# Side-chain swaps at the interface of a minibinder and an archaeal YkgJ protein

The target was a YkgJ family cysteine cluster protein from Archaea.

Target sequence: MKNTNSFFYCKYASQCFECCKETEMVLSNADILRIEKLGYKIQDFAFYEDGFFILKNINGHCVFLVNGKCSIYENRPEGCKYYPLIFDVENNSVVIDKDCPKRDKFNLNNYEYLKSHVLHFVFRLFKEKEERKKNKK

Starting binder sequence: RRNGFDVPNDYSEDYIIMAIDVVDKVMERNGIDPDDEDLFSLLAQEALKLFFENGSSGDSDSELIAEVEDVLSEMIKRLQQ

Here is the predicted structure of the unmutated complex.
């Protein structure tokens, strides 16, 4: 059964928020809708770039990072639920992001069960990007 | 940094789009649940691998796409055995 165990749980999240600094988290349509249902307007939390909606920063950190915590944690973007797992397109592999300061504390072999989720999500982001670009004209 | 993926250039992006299109087509043709994330991921990684390995071989995009479709269709047949 896939539920909360279908995401990466970072045990350092209570004391580390480096992934929320200067973030460029790409949002799916589902992410946008979920955050809008919390009462936010898309222009308050995302900007558009070449078919992608990308999470905004304020004062060098994610717009939702408040007092060292994510103010929308239970509704955070799906990419934040997989981070530090990312898809390295050039090497065609799911890897631990080298920019994560805790990268050496994680063993990728323990997260094999998440790789298909990360891949499916990333490919969905590109599919949505293409759909948006086709509709702009 | 893009926290979901690392994409180096436009030409890699073209192969991602080609892979999505091929995998969606092959899965639909075989009646496979479009939300089967494991099968999608397996086929998408194989498609991307084939596009990267053969993209400079001189084949046209349509020829390469047809070859990848055949490979993915064969993979599905073997998995359904």

All structures and binding outcomes described here were computed, not measured.

## The N-terminal loop and the target's aromatic surface

Carrying F5V, I17R and A19V, the first variant was predicted to bind far more weakly than the starting design, the initial baseline. In the binder's N-terminal loop, F5 had nestled among target V26, F52, F87, V122, L125 and F126. Valine reached only F121 and V122, and the loop lost its backbone hydrogen bonds to target F87 and V89. In helix 1, R17 formed a salt bridge with target E130 but gave up F126, while V19 met F123. The underfilled pocket was a plausible, though not isolated, cause.

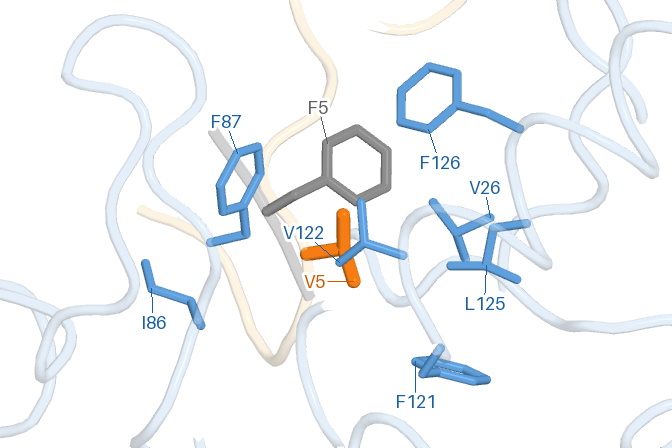
F5V beside target V26, F87, V122 and F126, with the old side chain gray, the new one orange and the target's residues blue. These views use one predicted model apiece and draw its polar contacts as dashes; the text goes by what most predictions agree on, which may be fewer bonds.

With G4L, F5I, F40Q and L48F, predicted binding weakened greatly. Of the pocket's lining, I5 retained only target V122 and F126, although L4 added contacts with G79, F121 and V122. In helix 2, Q40 replaced stacking against target H120 with a hydrogen bond, and F48 extended to F123. Added contacts apparently could not offset the loss of the aromatic rings.

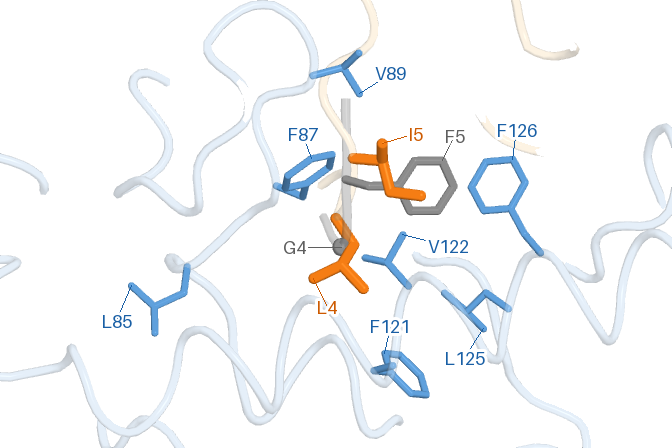
F5I and G4L with target F87, F121, V122 and F126.

With G4Y, A44Y and Q45V installed, the binder proved far inferior in the predictions. It could not be placed reliably on the target, so the new contacts were unknown. Binder A44 had lain against target F123, and Q45 had hydrogen-bonded to N92. Crowding by tyrosine and the loss of the glutamine amide were both possible explanations.

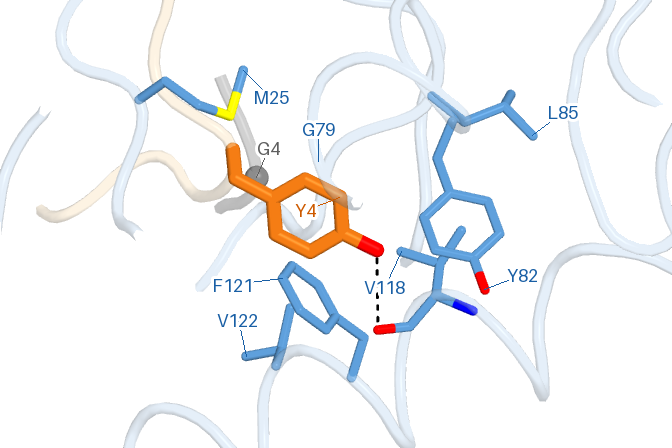
G4Y near target M25, G79, F121 and V122.

Carrying R2K and I20V, the binder improved in predicted binding and became the baseline. R2 had only grazed the target, whereas K2 settled against E18, C19 and Y83 and hydrogen-bonded to K21, T23 and E24. The shorter V20 kept target F123 and K127 but released F126. The loop also shifted, trading its backbone bond to target V89 for bonds from binder N9 and S12 to E90. Better seating of the N-terminus may have contributed.

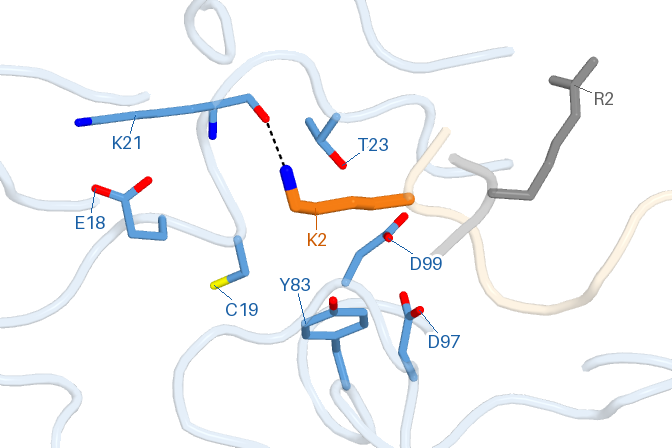
R2K among target E18, C19, K21, T23 and Y83.

With F5Q, D35P, E37D and Q45I, modelled binding fell steeply. Polar Q5 hydrogen-bonded to the backbone of target F87 but abandoned most of the hydrophobic pocket, and binder G4 lost its own bond to F87. I45 lost the bonds to target N92, D37 bonded to H120 instead of H117, and P35 made no lasting contact. A polar side chain seemed a poor match for so oily a pocket.

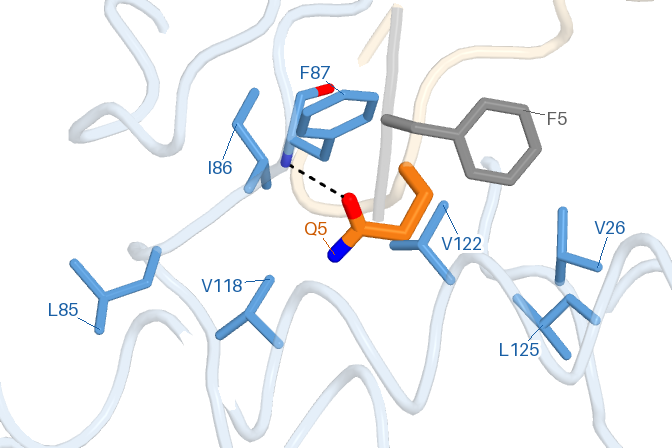
F5Q with target V26, I86, F87 and V122.

With K2N, G4Y, P8N and D35Q installed, the binder was predicted to be roughly equivalent to the baseline, which was retained. N2 surrendered the lysine's contacts, N8 left target V89 and F126, and Q35 stayed clear of the target. Y4, however, spread over target M25, V26, G79, F121 and L125, and binder D6 regained its backbone bond to V89. Gains and losses may have cancelled, and tyrosine at position 4 was evidently tolerable in this setting.

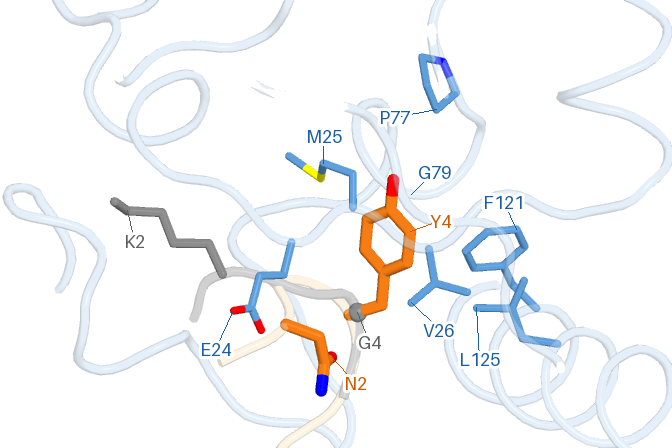
G4Y and K2N near target E24, M25, V26, F121 and L125.

## Helix 2 and the binder's N-terminus

Carrying P34L, S41T and L48V, the binder was impaired in predicted binding. V48 no longer reached target F87 and N92, touching F123 instead. T41 moved off target S116 toward H120 and F123, and binder E37 lost its hydrogen bond to H117, while L34 had no stable partner. The pattern suggested that these β-branched residues had altered how helix 2 sat on the target.

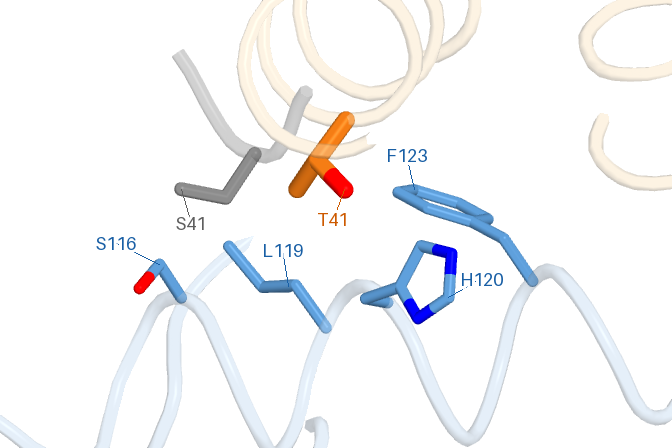
S41T beside target S116, L119, H120 and F123.

With R1K and N9Q, predicted binding held about steady, and neither swap was kept. K1 formed a salt bridge with target D99, which the arginine had only skimmed in the baseline, but it also approached the like-charged K98. Q9 preserved the bond to target E90, as expected of an interaction made through the backbone.

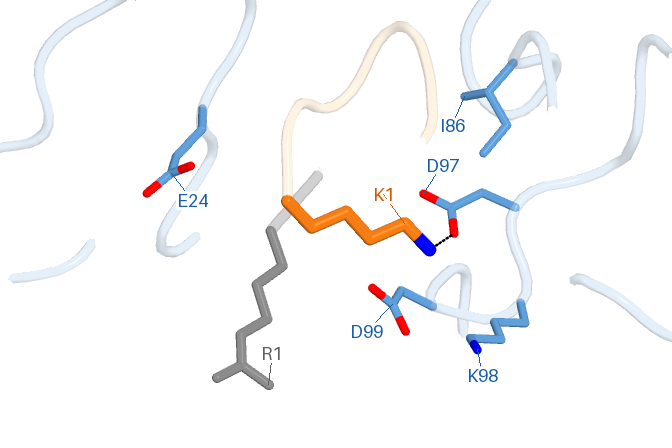
R1K near target D97, K98 and D99.

With R1H, K2H, N3G and Q45R installed, the binder again proved about equivalent in the predictions, leaving the baseline unchanged. H2 lost the lysine's network, but H1 hydrogen-bonded to target D99 and G3 paired with the backbone of E24. R45 kept the bonds to target N92 and extended from L119 to F123. Like glutamine, arginine carries hydrogen-bond donors on a flexible stem, which probably explained its acceptance.

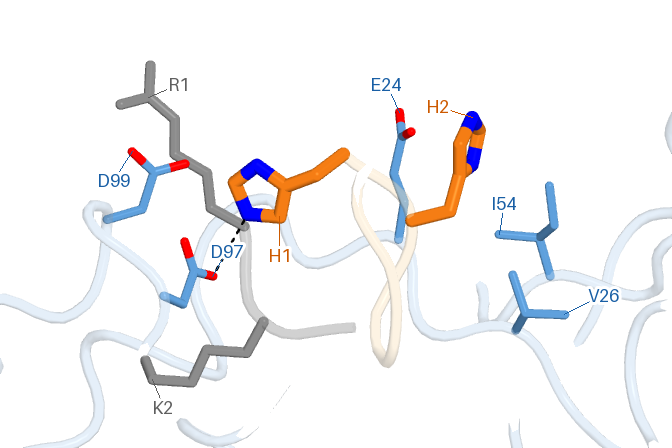
K2H and R1H near target E24, V26 and D99, with the old binder laid onto the new pose.

Carrying N3S, G4Y, A19I and L48F, the binder was severely impaired in predicted binding. S3 rested on target E24, Y4 covered M25, G79, I86, F121 and V122, and both I19 and F48 pressed against F123. Hydrogen bonds from binder K2 to target K21 and from binder N9 to target E90 disappeared. Since G4Y had been tolerated once, crowding around F123 was a candidate cause, but the contacts did not settle the matter.

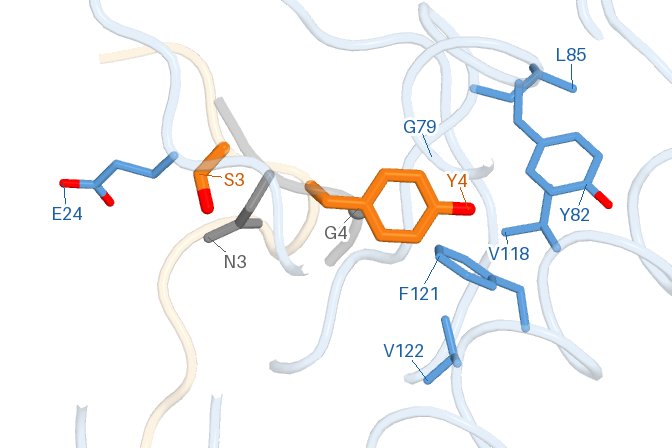
G4Y and N3S with target E24, G79, F121 and V122.

With K2R, E13L and L48F, computed binding weakened. R2 kept target C19, Y83 and K21 but not the rest of the lysine's partners. In helix 1, L13 stayed on target F126 while forfeiting the salt bridge to K129. F48 added target V89 and F123, yet binder N9 and S12 let go of E90. Every variant containing L48F had fared poorly, hinting that the ring was too bulky, although it was never tested alone.

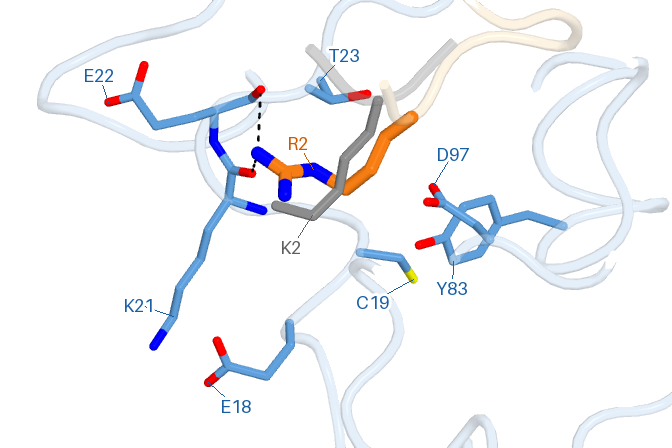
K2R among target E18, C19, K21 and Y83.

## The target's central strand and the start of helix 1

With N3G, G4P, D6R and I16L installed, the binder was predicted to be superior, and all these swaps entered the baseline. D6 had sat unfavorably close to target D88. R6 instead formed salt bridges with D88 and D97, and its backbone bonded to V89 as well as F87. P4 lay against target M25, V26, F121 and L125 while preserving the backbone bond to F87. G3 made little contact, and L16 kept target V89, F123 and F126. Charge complementarity and a stiffer, better-packed loop were both reasonable explanations.

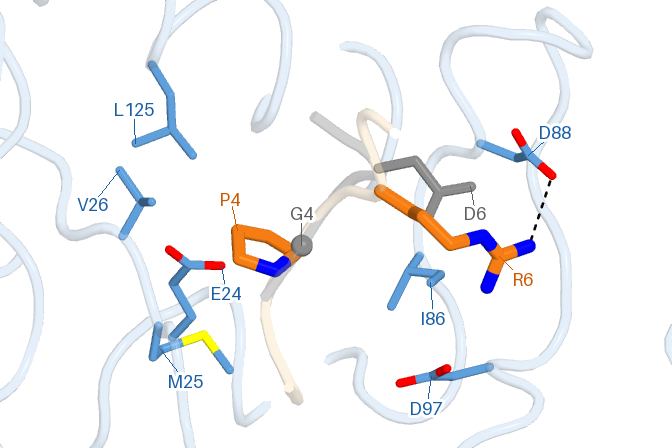
D6R and G4P with target M25, V26, D88, D97 and L125.

Carrying K2R, L16A and E37V, the binder was essentially unchanged in predicted binding and was set aside. This time R2 reproduced most of the lysine's contacts and added a hydrogen bond to target D99. A16 retained only target F126, while V37 exchanged a salt bridge with R124 for close contact with S116, H117 and H120. Small gains may have masked a cost of shortening position 16.

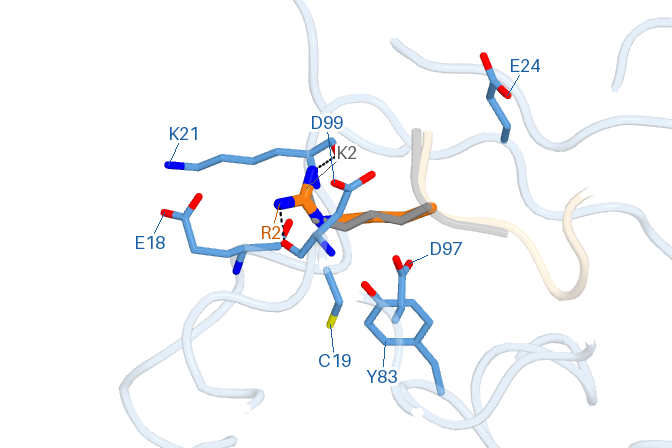
K2R beside target E18, K21, Y83 and D99.

With P8E, E13Y and E37V, predicted binding improved, and this variant became the baseline. E13 had paired with target K129 but also lay near the acidic D50. Y13 removed that repulsion and rested against target F52 and F126, whereas the earlier leucine had reached only F126. The backbone of E8 hydrogen-bonded to target E90, as did binder N9 and S12. V37 again met target S116, H117 and H120. Its presence in the preceding neutral variant pointed tentatively to position 8 or 13 as the source of the gain.

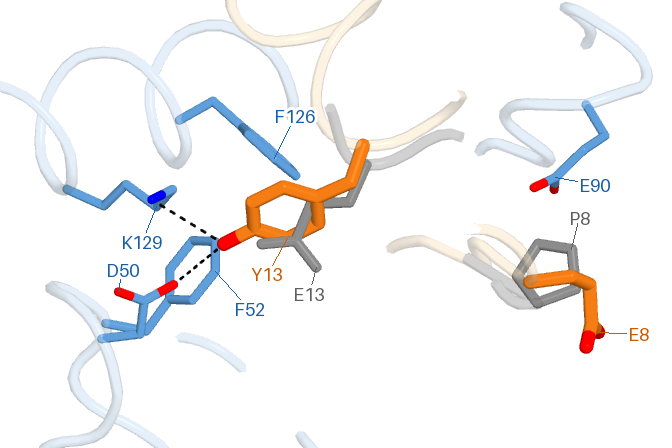
E13Y and P8E with target D50, F52, E90, F126 and K129.

## The binder's helices against the target's C-terminal helix

With F5W, S41L, A44Y and Q45Y installed, the binder proved far inferior in modelled binding. W5 touched the same target residues as the phenylalanine. L41 lost the hydrogen bonds to target S116, Y44 kept F123 but lost L119, and Y45 lost both L119 and the side-chain bond to N92. The enlarged residues may have held helix 2 away from the target, though a poor fit of tryptophan could not be excluded.

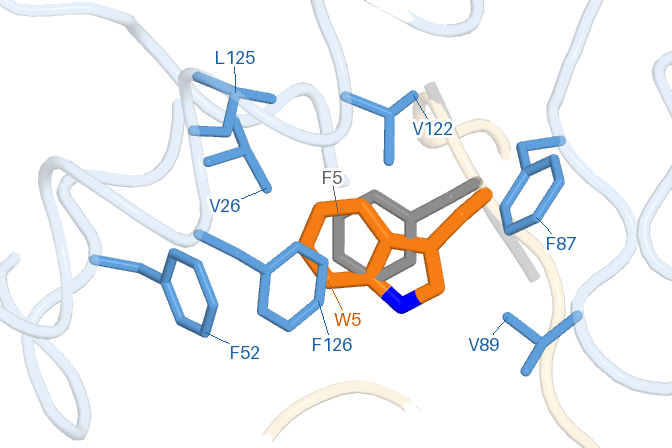
F5W among target V26, F52, F87, V122 and F126.

Carrying P34V and S41A, the binder showed no clear change in predicted binding, so the baseline stood. V34 preserved the backbone bond to target H120, and A41 stayed against S116 without the serine's hydrogen bonds. Together with the threonine and leucine variants, this suggested that smallness mattered more than a hydroxyl at position 41.

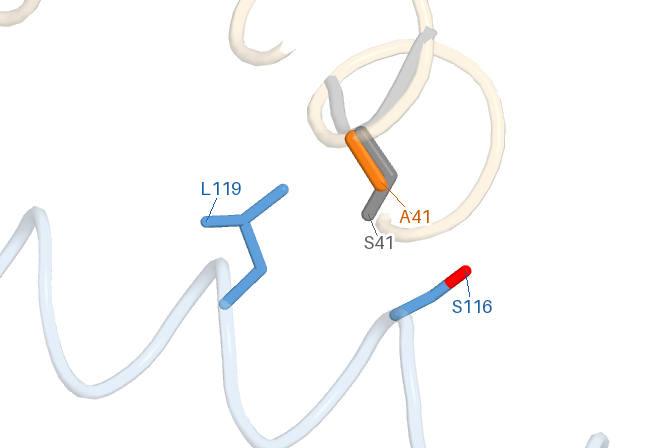
S41A beside target S116 and L119.

With I17P and D24W, predicted binding weakened, and the swaps were discarded. P17 lost the isoleucine's contacts with target F126 and E130, and a proline could also have distorted helix 1. W24 spread across target F123, R124 and K127 but sacrificed the salt bridge to K127.

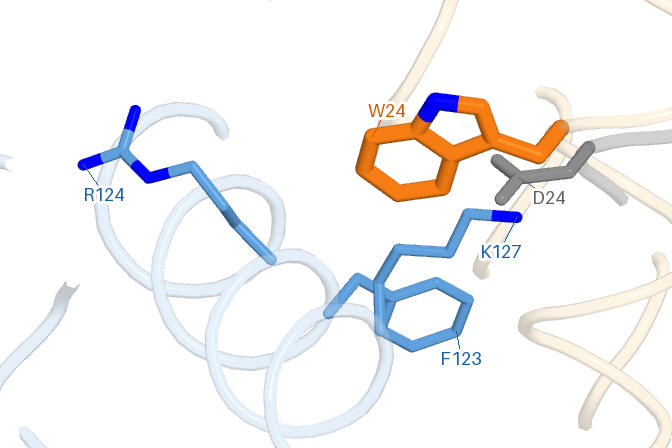
D24W with target F123, R124 and K127.

## The complete interface

The best design carried R2K, N3G, G4P, D6R, P8E, E13Y, I16L, I20V and E37V. It was predicted to bind far better than the starting design, with a confidently modelled interface.

Final binder sequence: RKGPFRVENDYSYDYLIMAVDVVDKVMERNGIDPDDVDLFSLLAQEALKLFFENGSSGDSDSELIAEVEDVLSEMIKRLQQ

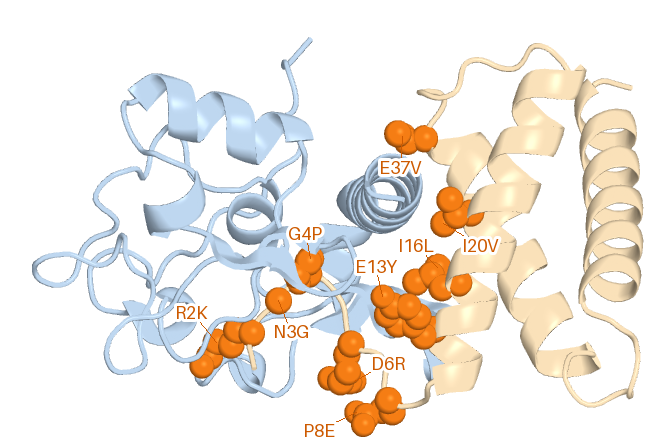
The whole final complex, with the target pale blue, the binder pale orange and side chains that differ from the start as orange spheres.

Because swaps were always made in groups, the preferences of individual positions remained inferences. The predictions favored an extended binder loop whose backbone paired with target F87 and V89, with binder F5 filling the pocket formed by target V26, F52, F87, V122 and F126. Every variant that replaced F5 ranked far lower. Around this anchor they favored proline at binder position 4, a positive charge at 6 facing target D88, and hydrogen bonds from positions 8, 9 and 12 to target E90. Binder positions 1 to 3 were more permissive.

On helix 1, the predictions favored an aromatic residue at 13 against target F52 and F126, aliphatic residues at 16, 17 and 20 over the surface around target F123 and F126, and an acid at 24 opposite target K127. On helix 2, they favored F40 against target H120 and F123, small residues at 41 and 44, a long hydrogen-bond donor at 45 for target N92, and leucine at 48. They disfavored added bulk at binder positions 19, 41, 44 and 48, hydrophobic replacements at 45, proline within helix 1, and acidic side chains beside target D50 or D88.